# Editing a minibinder against a phage tail assembly protein

The target was a phage tail assembly protein from Flavobacteriales.

Target sequence: MSYDLQALKAQHGNKLSELKFTTSEDQELTFVLKKPTRSVIEAIALLKSDSSKTSKASKIMLANCVVAGPMEELEDGEVYATVLEVVGKLFTKASFEVKKL

Starting binder sequence: MSESTVDRIINIIFKFIDNLKKLAAKRSGSSDEASLDDALDAEDDFSEDEWSEAWSAAEAEVS

Modelled complex:
């Protein structure tokens, strides 16, 4: 996948991360992610008591934090979980590596 | 199986948010959790070690 990094930075800010991984079916996927904003964190926190919190929180996280990539591939559960895990870790300021599967 | 993984990740995020509130309260000298607004306002004052520990503690609590 190719993307215009300068255009994405103009739209979403300079703090973008690239996730590149290979699925168990040997498909290499690339997503560009951003750190969850304050408003996203606040929306997630309000869901703590919601019986549908997992479904709603994951949708909010991905809709707001995945800024580029093959969005249709998110229908696959492996891809969905992988991308969501990386987005969650963007909360931290600590360095981490994203390992290919 | 993948939905179970999603549940785990979301629960870690919830506990991480709780841990950030505790860190913010600790810096203000309070024994209670700070509000989420206070924790987010203090975000830039936390060290990388404090952030990483908050995430790791959240991971350990989710089981």
């Amino acid at each position: 996948m190719s993307y215009d990094l300068q255009a994405l930075k103009a739209q979403h800010g300079n703090k973008l991360s690239e996730l590149k991984f290979t699925t168990s079916e040997d498909q290499e996927l690339t997503f560009v992610l951003k750190k969850p904003t304050r408003s996203v964190i606040e929306a997630i926190a309000l869901l703590k008591s919601d019986s549908s919190k997992t479904s709603k929180a994951s949708k909010i996280m991905l809709a707001n934090c995945v800024v580029a990539g093959p969005m249709e591939e998110l229908e696959d559960g492996e891809v969905y979980a992988t991308v969501l895990e990386v987005v969650g870790k963007l909360f931290t300021k600590a360095s981490f590596e994203v390992k290919k599967l | 199986m993948s939905e179970s993984t999603v549940d785990r990740i979301i629960n870690i995020i919830f506990k991480f948010i709780d841990n950030l509130k505790k860190l913010a309260a600790k810096r203000s000298g309070s024994s209670d959790e700070a509000s989420l607004d206070d924790a987010l306002d203090a975000e830039d004052d936390f060290s990388e070690d404090e952030w990483s520990e908050a995430w790791s503690a959240a991971e350990a609590e989710v089981s």

All structures and effects of edits described here were inferred from computational predictions, not measured.

## The helices facing target Phe91 and Arg38

The first variant combined I13V, F16Y and W51L and was predicted to stabilize the complex, becoming the running best. In binder helix 1, the smaller Val13 kept target Phe91 and exchanged Gly88 for Met61, while Tyr16, with its added hydroxyl, hydrogen-bonded to the Phe91 backbone. In helix 3, Leu51 lay against target Thr92, whereas tryptophan had touched Phe91 and Lys93. The new hydrogen bond may have helped, but no edit was tested alone.

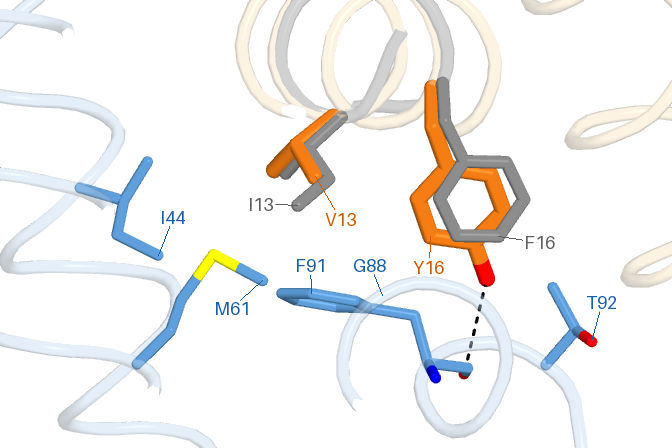
I13V and F16Y beside target Met61, Phe91 and Thr92, with old side chains gray, new ones orange and target residues blue. The close-ups each come from a single predicted structure, whose polar contacts are dashed; only those that persist from model to model count as bonds in the text.

V13Y, E48A and L51K together brought a large predicted loss. The binder could not be placed reliably, leaving only the old contacts as clues. Tyrosine may have crowded the space Val13 occupied between target Met61 and Phe91, while Lys51 put a charge where leucine had packed.

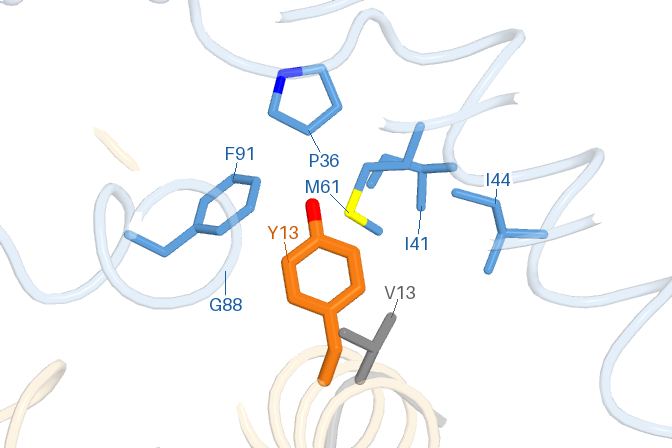
V13Y near target Met61, Gly88 and Phe91.

The predicted effect of D37Y, L40S and S52R was strongly negative, with no dependable binding geometry. In binder helix 2, Asp37 had formed a salt bridge with target Arg38, and Leu40 had rested against Arg38, Ile41 and Glu42. Removing both a complementary charge and a hydrophobic contact plausibly undermined this patch.

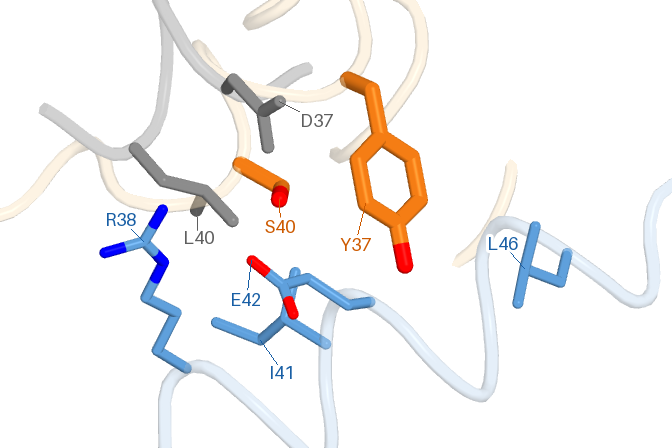
L40S and D37Y opposite target Arg38, Ile41 and Glu42.

A variant with F14L, L40V and E59Q was predicted to weaken binding greatly. Its placement was uncertain. Binder Phe14 had touched target Ile44, Leu47, Lys48 and Lys53, whereas Glu59 had only grazed target Lys89. Two packing side chains, at 14 and 40, shrank at once, so the loss could not be assigned to either.

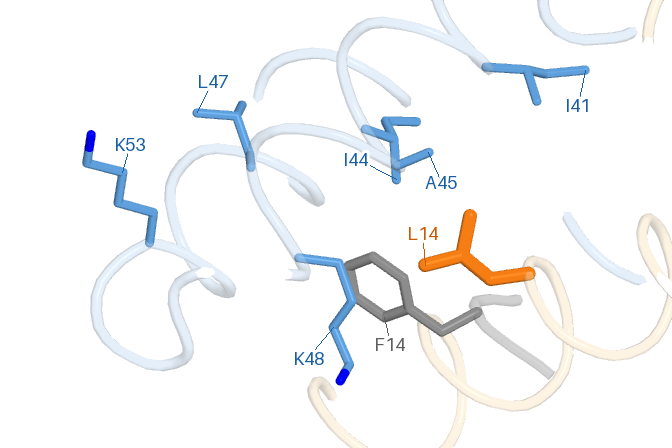
F14L among target Ile44, Leu47, Lys48 and Lys53.

Pairing I9T with Y16F left predicted binding about the same, and the running best stood. Binder Thr9 kept target Leu84 but lost Glu85, and Phe16 still touched target Phe91 without the hydrogen bond. That bond therefore seemed dispensable here, unless the two edits offset each other.

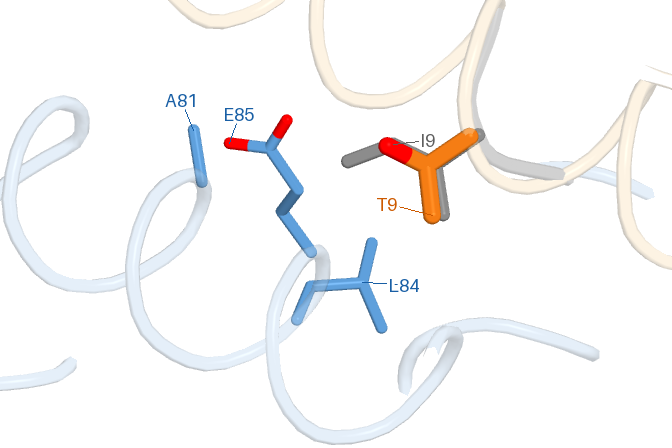
I9T beside target Ala81, Leu84 and Glu85.

N11W, L40Y and D41W were predicted to destabilize the complex severely, and no trustworthy arrangement emerged. Binder Asp41 had supplied a second salt bridge to target Arg38, which tryptophan cannot form. The three bulky rings may also have been hard to accommodate.

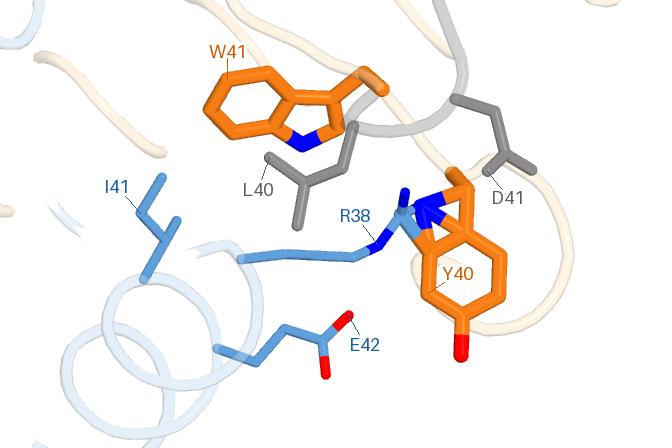
L40Y and D41W near target Arg38, Ile41 and Glu42.

## The first turns of helix 1 and the loop beside helix 3

Combining I9T with I10V gave a predicted gain, and both edits were carried forward. Each kept its target partners: Leu84 and Glu85 for Thr9, and Thr54, Ala57 and Ser58 for Val10. Farther along, binder Tyr16 gained a hydrogen bond to target Thr92, and Val13 shifted from target Met61 to Gly88. Since I9T had appeared in a neutral variant, the trim at position 10 may have let the helix settle better, though it was not isolated.

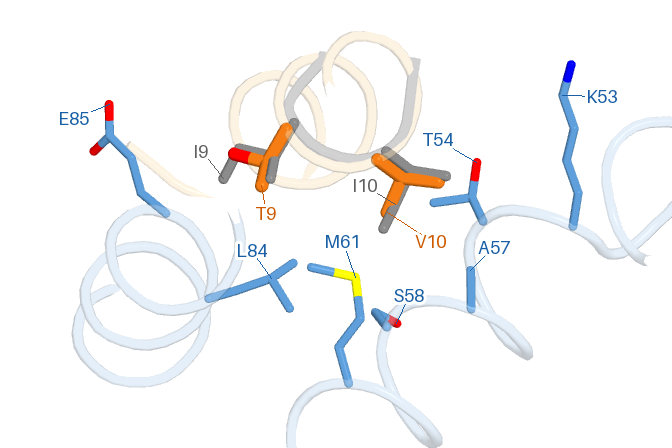
I10V and I9T with target Thr54, Ala57, Ser58, Leu84 and Glu85.

V6T and E48N had no appreciable predicted effect and were not kept. Binder Thr6, similar in shape to valine, retained target Tyr80 and Leu84 but lost Ala81. Asn48 preserved the glutamate's hydrogen bond to the backbone of target Ser95, suggesting that this site did not need a charge.

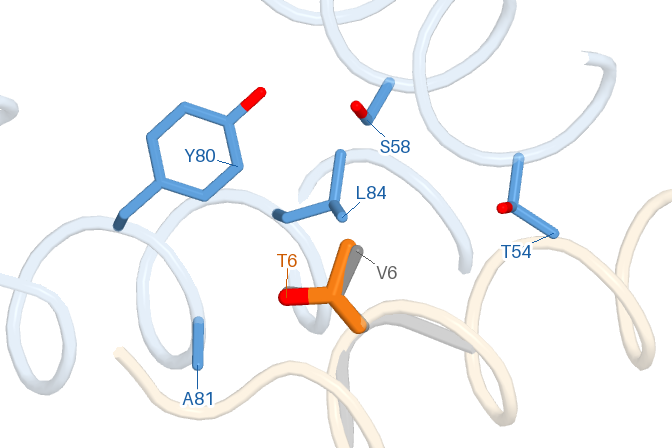
V6T beside target Tyr80, Ala81 and Leu84.

With M1Y and V10T, the predicted effect was negative. Binder Tyr1 leaned on target Gly77, but Thr10 held only target Thr54, losing Ala57 and Ser58. Threonine replaces one of valine's methyl groups with a hydroxyl, which probably suited this packing site less well.

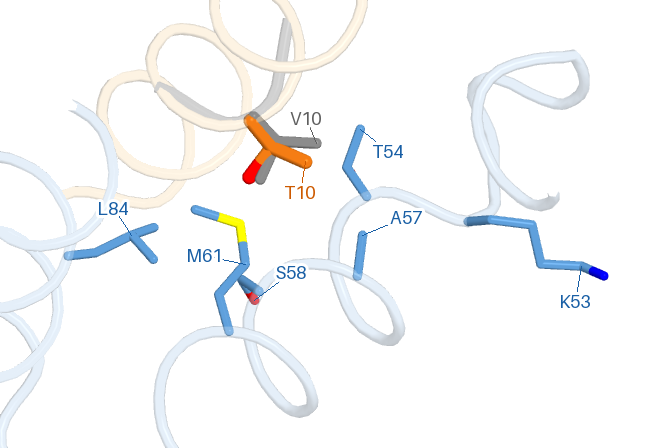
V10T facing target Thr54, Ala57 and Ser58.

The variant carrying S2P and S52Q was predicted to strengthen binding and became the running best. Two glancing contacts became firmer: binder Pro2 against target Gly77, and binder Gln52 against target Ala94. Both side chains offer more packing surface than serine, and proline is often well tolerated in a helix's first turn, so either could have contributed.

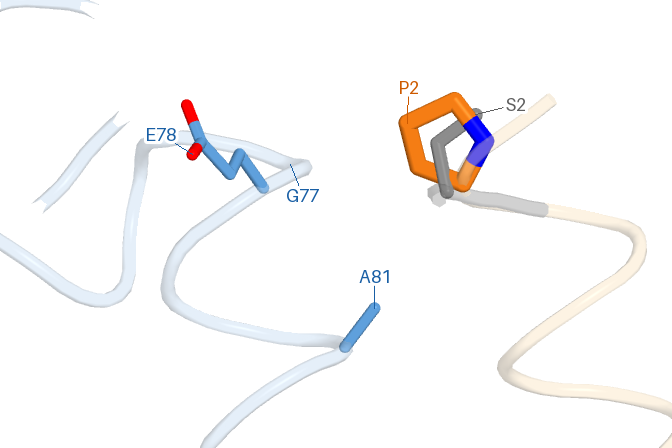
S2P near target Gly77, Glu78 and Ala81.

## The surfaces around target Thr92 and Lys48

Y16F with D41A produced a predicted loss. Binder Phe16 stayed against target Phe91 and Thr92 but lacked the hydrogen bond to Thr92, and Ala41 gave up the salt bridge to target Arg38. The earlier neutral variant containing Y16F made the salt bridge the likelier cause, although Tyr16 had since acquired its bond to Thr92.

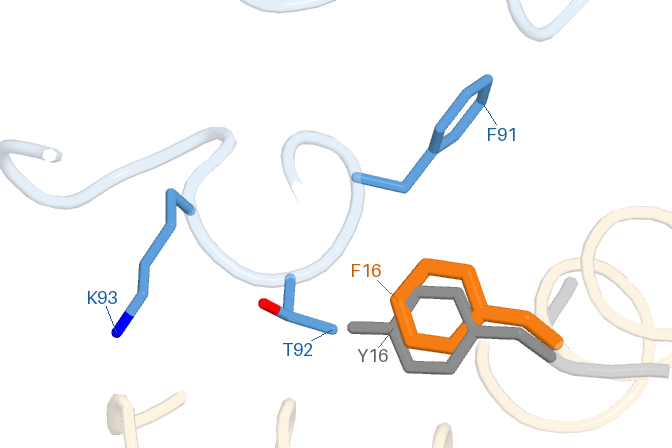
Y16F alongside target Phe91, Thr92 and Lys93.

Together, F14L, D37S and W55L were predicted to weaken binding sharply. No reliable complex was modelled. Besides shrinking position 14, the edits removed an acidic partner of target Arg38 and the broad ring of binder Trp55, which had covered target Gly88, Lys89 and Thr92. Any of these could have mattered.

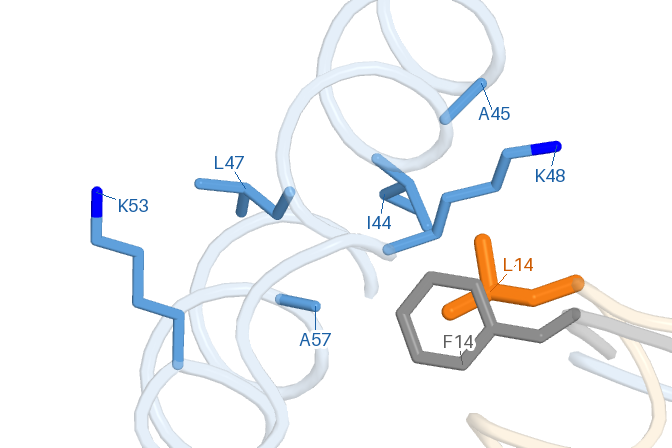
F14L with target Ile44, Leu47, Lys48 and Lys53.

For S4E with F14L, the predicted effect was positive, and both entered the running best. Binder position 4 had no consistent target contact before or after. Leu14 lost target Leu47 but kept Ile44, Lys48 and Lys53, while binder Asn11 gained a hydrogen bond to Lys53 and binder Leu36 reached target Ile41. Leucine may have let these residues approach more closely. In hindsight, the earlier losses involving F14L probably arose from the accompanying edits.

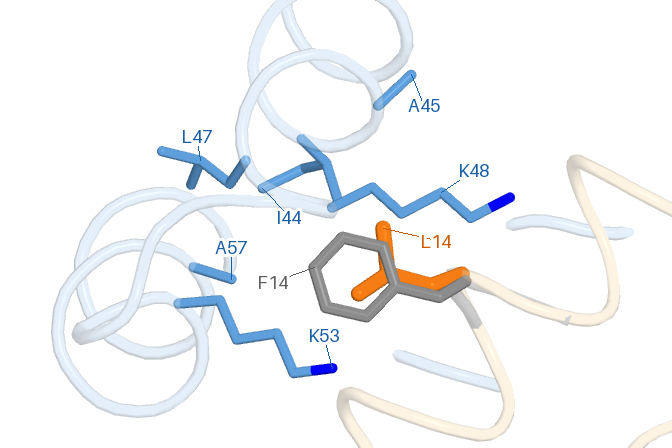
F14L beside target Ile44, Leu47, Lys48 and Lys53.

A large predicted loss followed L20I, S31P and W55A, and the binder's position became uncertain. Of the three original residues, only Trp55 had steadily touched the target, spanning Gly88, Lys89, Thr92 and Phe96. Alanine's single methyl group could hardly replace that surface, though the other edits might have disturbed the binder's fold.

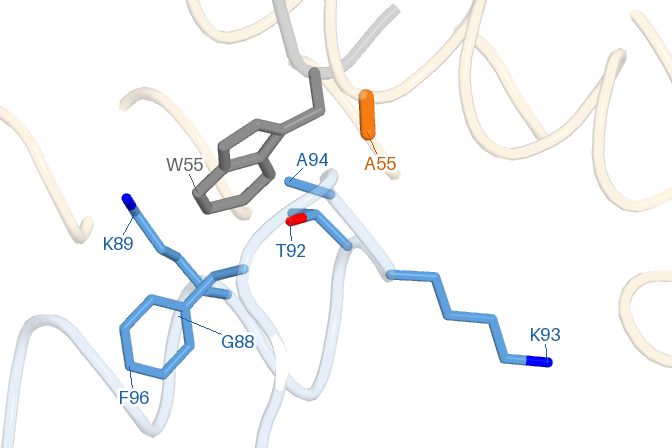
W55A opposite target Gly88, Lys89, Thr92 and Phe96.

S30K and W55L were predicted to destabilize the complex greatly, again without a credible placement. Binder Ser30 sat in a loop with no lasting target contact, which pointed to position 55. Hydrophobicity alone was apparently insufficient: a flat indole can lie over the exposed backbone at target Gly88 and cover more surface than leucine.

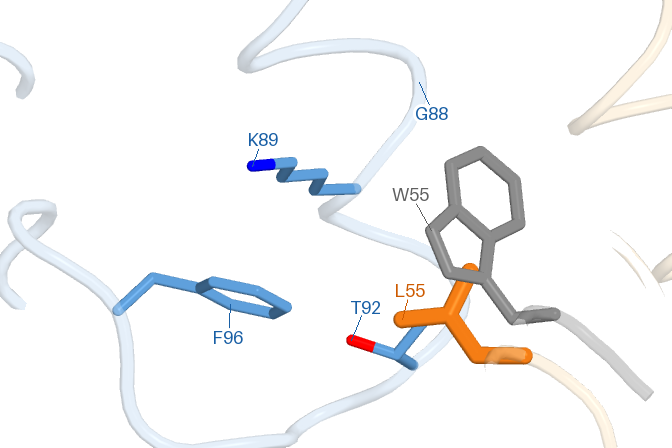
W55L near target Gly88, Lys89, Thr92 and Phe96.

## Helix 1 against target Lys53 and Ala57

V10I and Q52S restored two starting residues, with a strongly negative predicted effect. Binder Ile10 added a contact with target Met61, but binder Asn11 and Leu14 both lost target Lys53, and binder Lys21 came near the like charge of target Lys48. Position 52 only brushed the target either way, so the extra carbon at position 10 may have nudged helix 1 out of place.

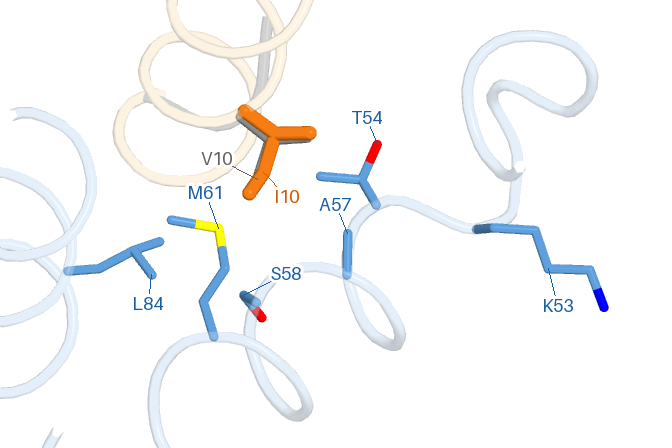
V10I among target Thr54, Ala57, Ser58 and Met61.

The reversions L14F and Y16F gave a large predicted loss. Binder Phe14 reached target Leu47 and Ala57, but binder Val10 lost Ala57. Two hydrogen bonds also disappeared, from binder Asn11 to target Lys53 and from position 16 to target Thr92. The ring's extra packing seemingly did not make up for these changes, although the two edits could not be separated.

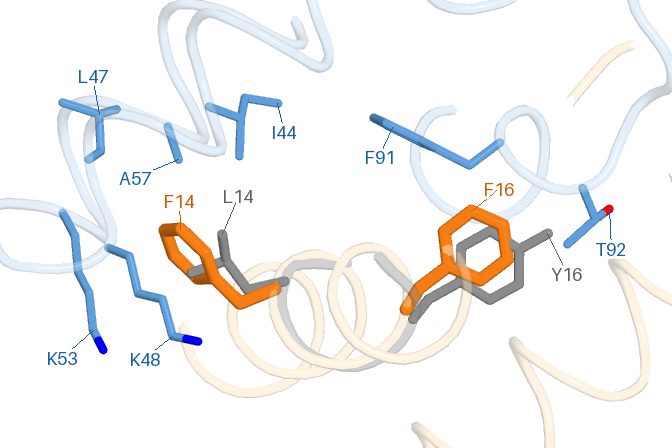
L14F and Y16F with target Leu47, Lys53, Ala57, Phe91 and Thr92.

## The whole interface

The best design overall carried S2P, S4E, I9T, I10V, I13V, F14L, F16Y, W51L and S52Q. It showed a large predicted gain over the start, and its interface was modelled with confidence.

Final binder sequence: MPEETVDRTVNIVLKYIDNLKKLAAKRSGSSDEASLDDALDAEDDFSEDELQEAWSAAEAEVS

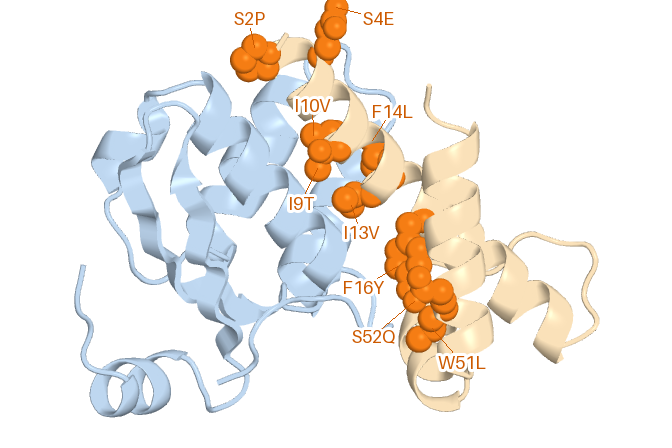
The final complex, with the target pale blue, the binder pale orange and side chains that differ from the start as orange spheres.

Along binder helix 1, the predictions favored modestly sized hydrophobic side chains: Val10 against target Thr54, Ala57 and Ser58; Val13 against target Gly88 and Phe91; and Leu14 against target Ile44, Lys48 and Lys53. Polar links accompanied them, from binder Asn11, Tyr16 and Asp18 to target Lys53, Thr92 and Lys48, respectively.

On helix 2, they favored acidic residues at 37 and 41 to pair with target Arg38, with leucine at 40 against Arg38 and Ile41. On helix 3, they favored tryptophan at 55, since every variant replacing it suffered a large predicted loss. Binder positions 6, 9 and 48 appeared more forgiving.

Because edits always came in groups, these preferences remained inferences. They argued against extra bulk at 10, 13 and 14, a hydroxyl at 10, replacing Leu40 or Trp55, and removing the acids facing target Arg38. A larger side chain that reached more of the target was no advantage in the variants where its neighbors lost their hydrogen bonds.